An exposed tryptophan flanked by charged side chains poses a double problem: a binder has to cover a greasy ring while giving its polar neighbours partners that make up for the water they lose. Such a site lies on this target, a glutaredoxin family protein from Raineyella. All structures and binding effects here were predicted by computation, with no experimental measurements.

Target sequence: MTPRWIPRWGRGDAPSAGSEEHAGGTPTGARVRVLSRVGCHLCDDLLVVVDEVCRRRQEAYDVTDVDDDPALRARYGDLVPVVFVDGAQFATWRVDAAALDAALSQPRQGVR

Starting minibinder, 81 residues: SDDEEMIRILREILEILEEELRRNPGDQMLIETVDLIKYLIKDIENGRVLRWYLSALRFIRRRYPSVAEKVSRVIELIRRQ

Predicted complex (target, then binder):
Amino acid sequence: MTPRWIPRWGRGDAPSAGSEEHAGGTPTGARVRVLSRVGCHLCDDLLVVVDEVCRRRQEAYDVTDVDDDPALRARYGDLVPVVFVDGAQFATWRVDAAALDAALSQPRQGVR
Amino acid sequence: SDDEEMIRILREILEILEEELRRNPGDQMLIETVDLIKYLIKDIENGRVLRWYLSALRFIRRRYPSVAEKVSRVIELIRRQ
């Protein structure tokens, strides 16, 4: 079962149920977003790494199913799974735990 | 077996792409491609379901003409499972 570590209540900024469809940004303010696909064990393997690093850093992450959004599927479907950190594409297919940990040890991108 | 044939072809692909990477060592997509192919070999050796690689392999076939026929053969072998 893929971890669903995002708070849903009170974190969406849209009044509708579609609050997760923003592409590179996360509506919950999580630094990490993973584009994934249902049933994909390559995606599950990547998410084990993301979950472990994010737990260690006390960082939230969001998981988005690319097949729920035609624009995401068109742009990223062949690259899934994809990791974004602070709105920037960080890795595709696989992610290195040490690289992700180092990225999360830095201040949030766009912070002055 | 199909698994042994796939691994042989994937190692040939790695030889070609690792040579291309030596000529362009900062090519991030090529780095990620080489890593994916190494991971696919491990999943074959571990008996994992391989169909989830098909979209990535189609991307690799389009992007890297030097390995396109070899990638097509791997795709064919995966689809037979």

The binder faced the site with its second and third helices and the loop between them. Mutations always refer to the binder, and each round was built on and compared with the best design so far.

Round 1 tried L36K+D43T. Binder L36 had rested against target W93, while binder D43 had hydrogen-bonded to target H41 near the like-charged target D45. The variant was predicted to bind far worse and could not be placed reliably on the target. Burying a lysine's charge where leucine had been is a plausible cause, though the two mutations were not separated.

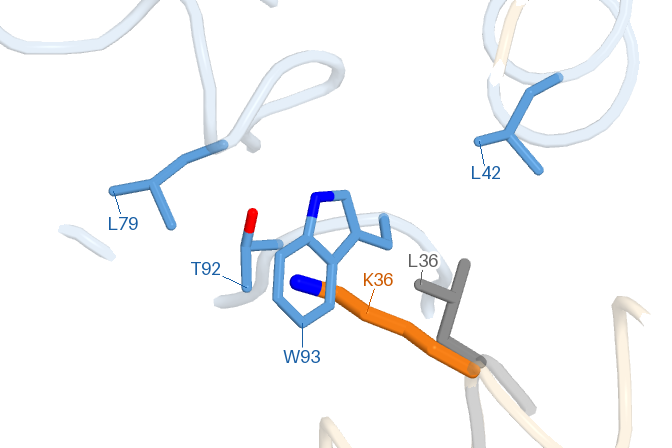
L36K overlaid on the earlier design's pose, with the old side chain gray, the new one orange, and target L42, L79, T92 and W93 blue. Each close-up shows one of several predicted models, with close polar atoms joined by dashes; some don't hold up in repeat predictions, and the text doesn't count them.

In round 2, M29I+E32T changed two helix 2 residues that lay against target W93; the glutamate had also hydrogen-bonded to the backbone of target T92. The pair came out far behind in the prediction. Binder I29 made no lasting contact, T32 kept its packing without the hydrogen bond, and S55 left target D78. The shorter, branched replacements probably lacked the necessary reach.

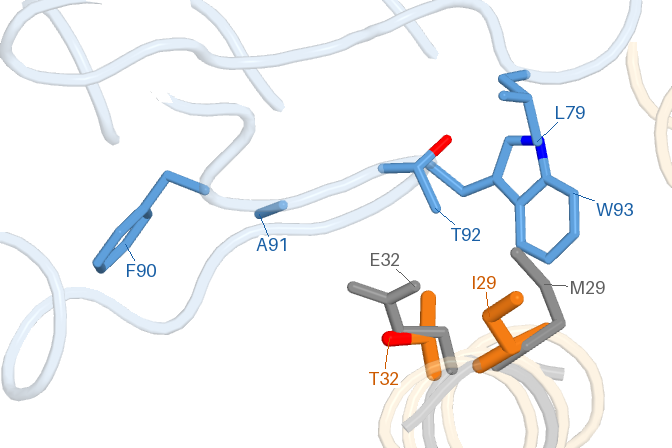
M29I+E32T near target L79, T92 and W93.

Round 3 brought R48K+F59W. The loop arginine had leaned on target H41 and formed a salt bridge with target D45; the helix 3 phenylalanine had touched target D78, L79 and W93. These mutations were predicted to destabilize the complex greatly. Tryptophan kept the same neighbours and binder E32 gained a hydrogen bond to target T92, but lysine held no steady contact. Positive charge alone apparently could not replace arginine's longer reach and flat, hydrogen-bonding tip, although the bulkier ring may also have cost something.

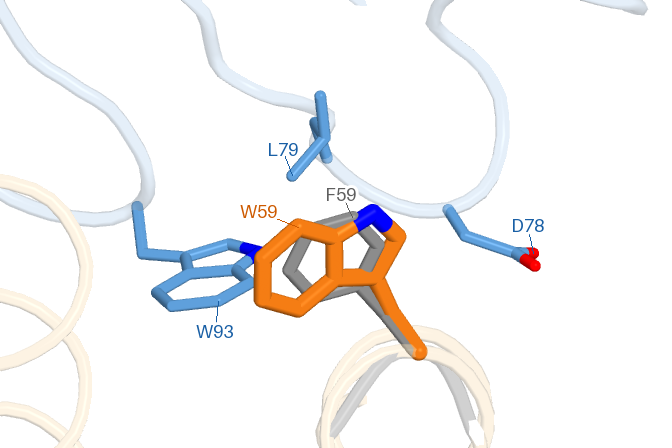
F59W beside target D78, L79 and W93, with the old binder overlaid on the new pose.

Round 4, T33V+R48K, combined the same loop mutation with one at a helix 2 threonine that had only grazed target W93. Predicted binding was far worse. Valine settled against that tryptophan, but lysine lost the salt bridge and scarcely reached target H41, and binder F59 parted from target D78. Two large setbacks sharing R48K cast suspicion on it without isolating it.

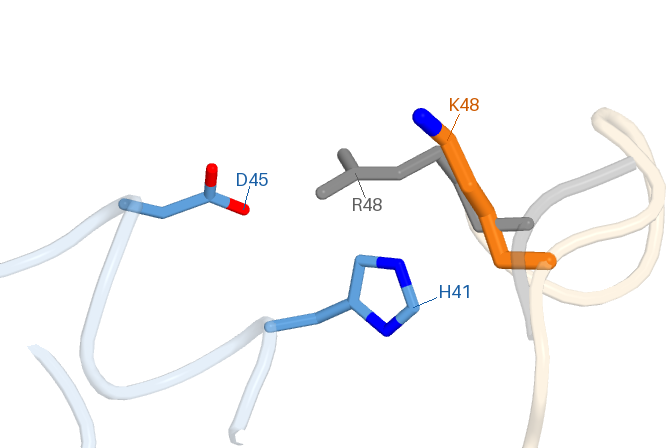
R48K beside target H41 and D45.

Y39T+R48K followed in round 5, replacing that arginine and a helix 2 tyrosine that had lain across target L42, D45 and R94, hydrogen-bonding to the aspartate. The prediction put this variant far behind. Threonine touched and hydrogen-bonded to target R94 alone, and lysine found no steady partner. Target D45 thus lost both its hydrogen bond and its salt bridge, a likely source of the penalty.

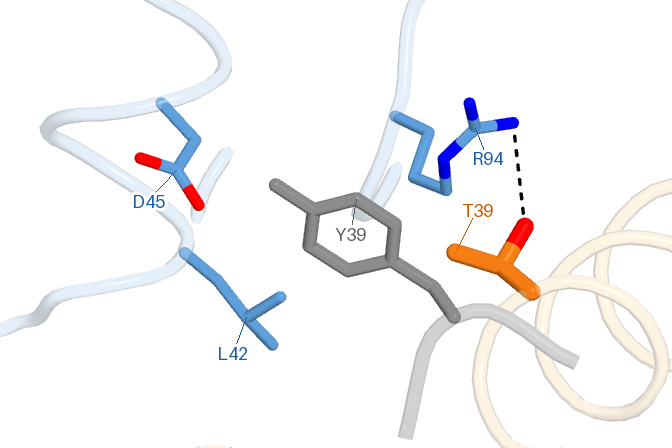
Y39T among target L42, D45 and R94.

Round 6 tested R48L+S55K, exchanging the arginine at target H41 and D45 and a helix 3 serine that had sat against target D78. The design was predicted to bind much worse. Leucine did not engage the target, while lysine touched target D78 but also pressed on the positive target R37. Charge repulsion may have compounded the loss of the loop contacts.

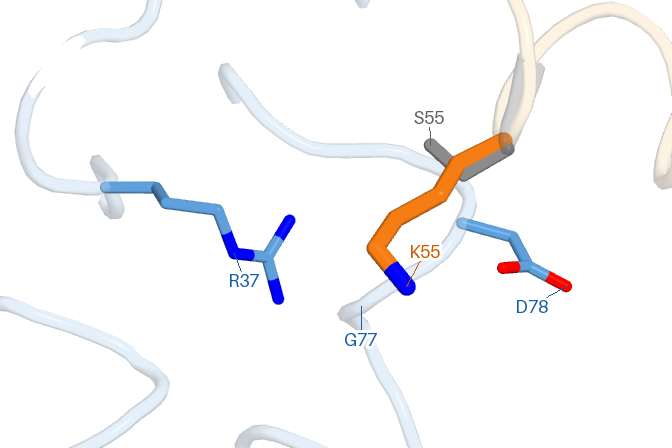
S55K near target R37, G77 and D78.

Round 7 introduced V49H+F59H. The loop valine had hydrogen-bonded through its backbone to target H41, and the phenylalanine had covered target D78, L79 and W93. This pair came out behind in the prediction. Binder H49 lost the backbone bond, while binder H59 retained target L79 and W93. A shifted loop or a more polar ring on a hydrophobic patch could each account for this.

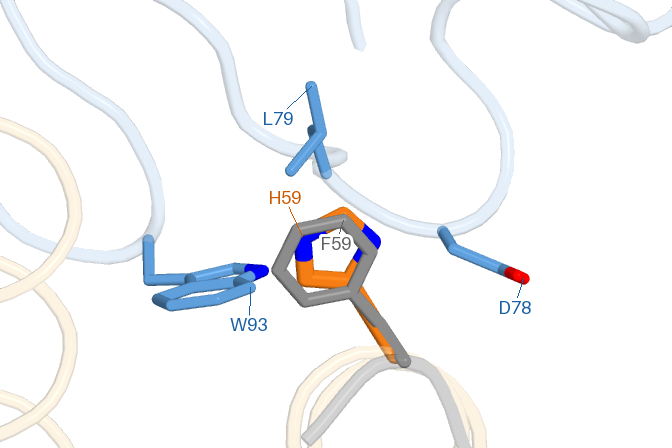
F59H against target D78, L79 and W93.

In round 8 came T33S+W52P. The threonine had brushed target W93; the tryptophan, early in helix 3, had spread over target G39, C40 and H41 and hydrogen-bonded to the glycine's backbone. The variant was predicted to bind better, and both mutations were carried forward. Serine still only brushed target W93, and proline rested on target H41, so the contacts do not explain the gain. Proline often suits a helix's first turn and may have steadied this one, but its share of the credit is unknown.

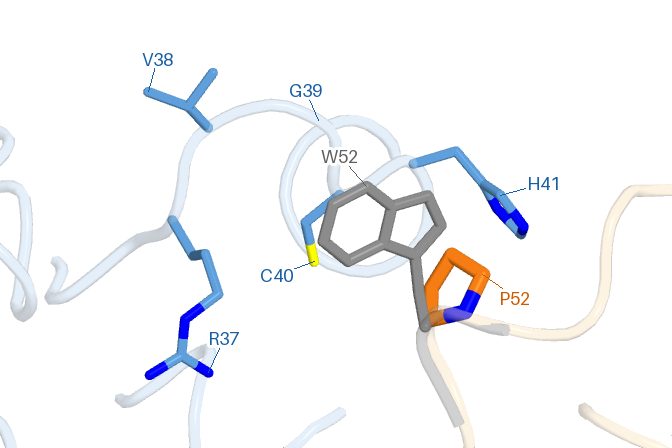
W52P alongside target G39, C40 and H41.

Round 9 added V49S+I60F to that design, in which the valine's backbone bonded to target H41 and the helix 3 isoleucine touched target W93. A large destabilization of the complex was predicted. Phenylalanine still met the tryptophan, but serine lost the backbone bond. The loop may have rearranged, or the larger ring may have crowded its surroundings.

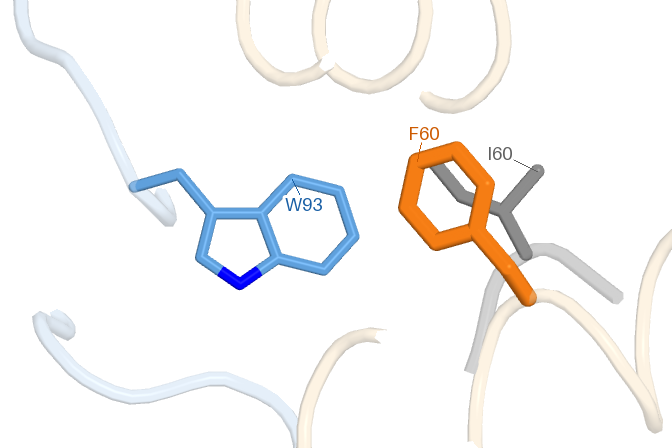
I60F next to target W93.

Round 10, L36F+F59L, swapped the side chains of two residues that had contacted target W93, the phenylalanine also meeting target D78 and L79. The swap came out far behind in the prediction, with no dependable bound arrangement. Since both positions stayed hydrophobic, shape probably mattered as well as greasiness.

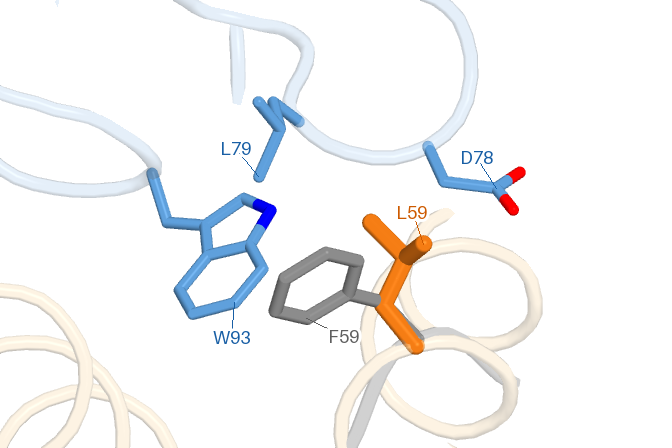
F59L overlaid on the earlier design's pose, near target D78, L79 and W93.

D35G+A56G made up round 11. The helix 2 aspartate had formed a salt bridge with target R94, and the helix 3 alanine had nestled against target W93. Binding was predicted to be worse. Both glycines made only glancing contacts, and binder I60 left target W93, although binder M29 picked up target L79. The lost charge pair, the lost methyl group and glycine's tendency to loosen helices could all have contributed.

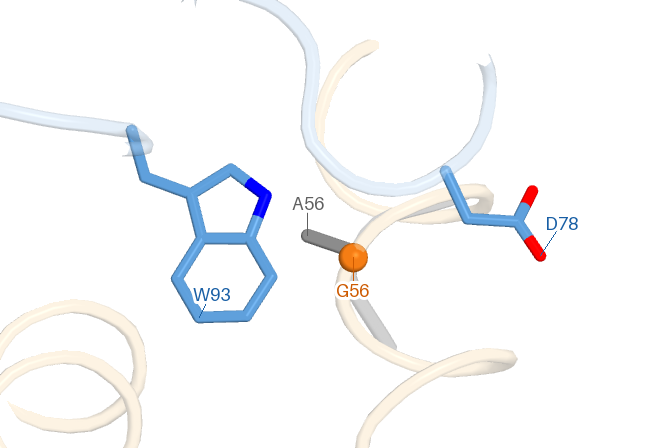
A56G near target D78 and W93.

Round 12 applied L36N+R58L to the leucine on target W93 and a helix 3 arginine that had just reached target D78. The result was predicted to bind far worse. No trustworthy placement emerged, leaving no contacts to interpret, but a polar amide would be expected to cover the tryptophan poorly.

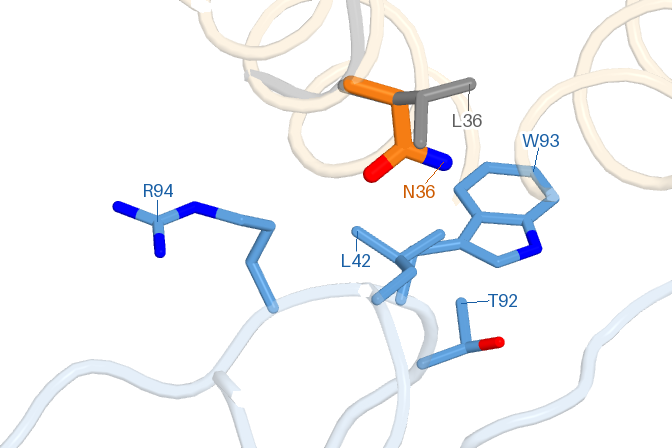
L36N overlaid on the earlier design's pose, among target L42, T92, W93 and R94.

With D35Y+L36F, round 13 put aromatic rings in place of the salt bridge partner of target R94 and the leucine against target W93. This was predicted to destabilize the complex severely, and the binder's position was uncertain. Both variants containing L36F fared this way, suggesting that phenylalanine was too bulky there, though removing the acid may also have hurt.

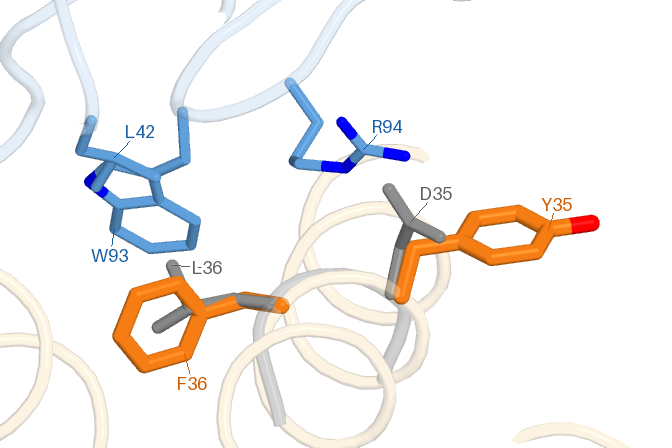
D35Y+L36F overlaid on the earlier design's pose, with target L42, W93 and R94.

Round 14 examined L36V+Y39K. The leucine had met target W93, and the tyrosine had touched target L42 and R94 while hydrogen-bonding to target D45. In the prediction the variant fell far behind, without a credible docked structure. Valine may have been too short, and lysine would have brought positive charge near target R94 while removing a broad ring.

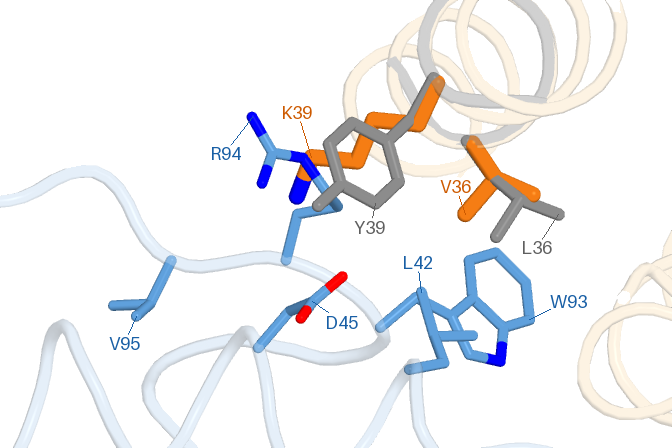
L36V+Y39K overlaid on the earlier design's pose, near target L42, D45, W93 and R94.

Round 15 used M29P+S55P, at residues that had contacted target W93 and D78, respectively. The variant was predicted to bind worse. Binder P29 met target W9 instead, and binder P55 stayed on target D78, but binder F59 lost that aspartate and binder I60 lost target W93. Proline lacks the backbone hydrogen needed within a helix, so local distortion may have added to the loss of methionine's packing.

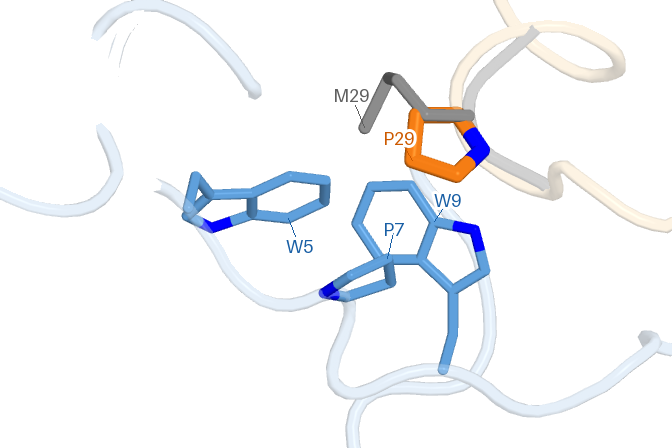
M29P near target W5, P7 and W9, with the old binder overlaid on the new pose.

Round 16 tried V49E+S55G, changing the valine whose backbone bonded to target H41 and the serine against target D78. The pair came out ahead in the prediction, and both mutations were kept. Glutamate preserved the backbone bond, unlike histidine and serine earlier. Glycine hardly touched target D78, but binder A56 gained a backbone-to-backbone hydrogen bond with it, even as binder F59 lost that aspartate and binder I60 lost target W93. Removing the serine side chain may have let the backbones approach, though neither mutation was tested alone.

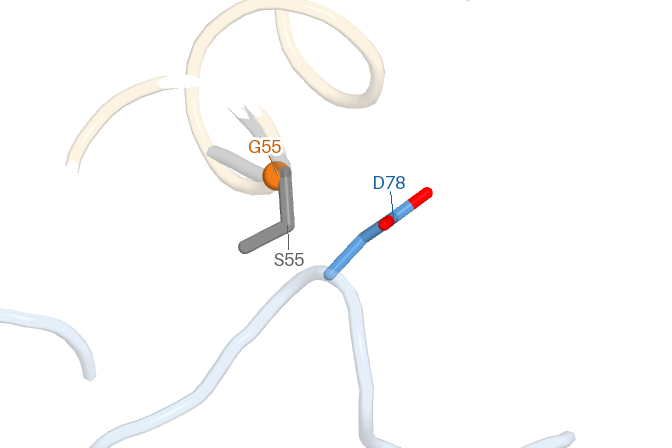
S55G beside target D78, with the old binder overlaid on the new pose.

In round 17, K38Y+F59N replaced a helix 2 lysine with no regular target partner and the phenylalanine lying on target L79 and W93. Much worse binding was predicted, and the bound arrangement was unresolved. Trading a hydrophobic ring for a small amide seems the likelier cause, although the new tyrosine cannot be excluded.

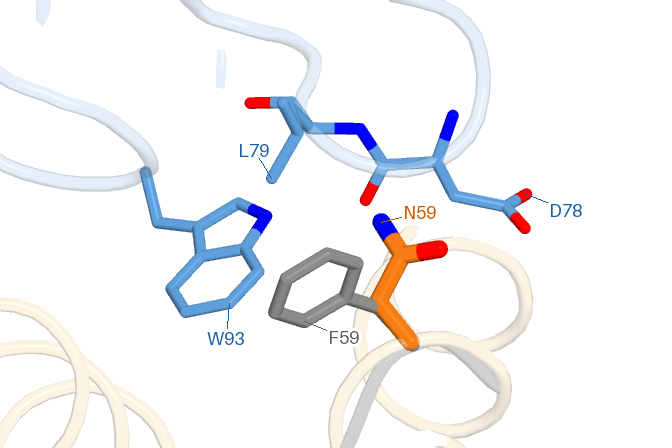
F59N overlaid on the earlier design's pose, beside target D78, L79 and W93.

The best design overall came from round 16 and carried T33S+V49E+W52P+S55G. It was predicted to bind far better than the start, with a confidently modelled interface.

Final sequence: SDDEEMIRILREILEILEEELRRNPGDQMLIESVDLIKYLIKDIENGRELRPYLGALRFIRRRYPSVAEKVSRVIELIRRQ

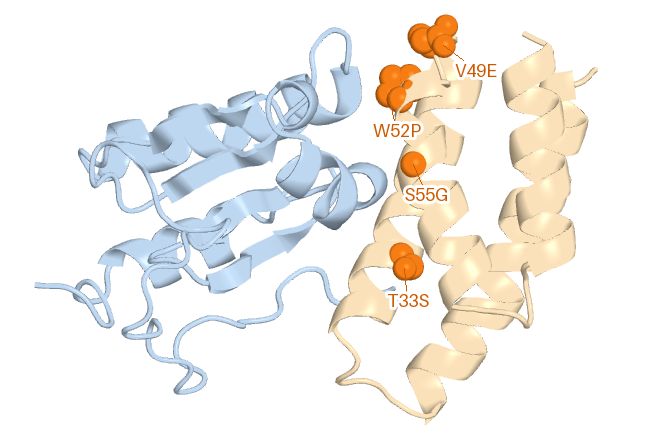
The whole final complex, with the target pale blue, the binder pale orange and the side chains that differ from the start as orange spheres.

Taken together, the predictions favored a closely fitted hydrophobic cover for target W93, supplied by binder M29, L36, A56 and F59, with the phenylalanine also reaching target L79. Every variant that replaced binder L36, whether with a charged, polar, larger or smaller residue, came out far behind. Nearby, the aromatic rings of binder Y39 and Y53 covered target L42.

Around that core, the predictions favored polar side chains with the right reach: binder E32 for the backbone of target T92, binder D35 for target R94, binder Y39 and R48 for target D45, and binder R58 and R62 for target D78. Target H41 was held by binder R48 and the backbone of binder E49. The favored pairs of mutations also placed compact residues early in helix 3, with binder P52 against target C40 and H41, and binder G55 beside the new backbone bond to target D78.

The predictions disfavored shortening the binder's polar contacts, substituting lysine or leucine for R48, putting polar residues at 36 or 59, and bringing positive charge near target R37. Proline and glycine appeared in both gains and losses, so their value probably depended on position. Because every round changed two residues, each of these preferences remains an inference from pairs.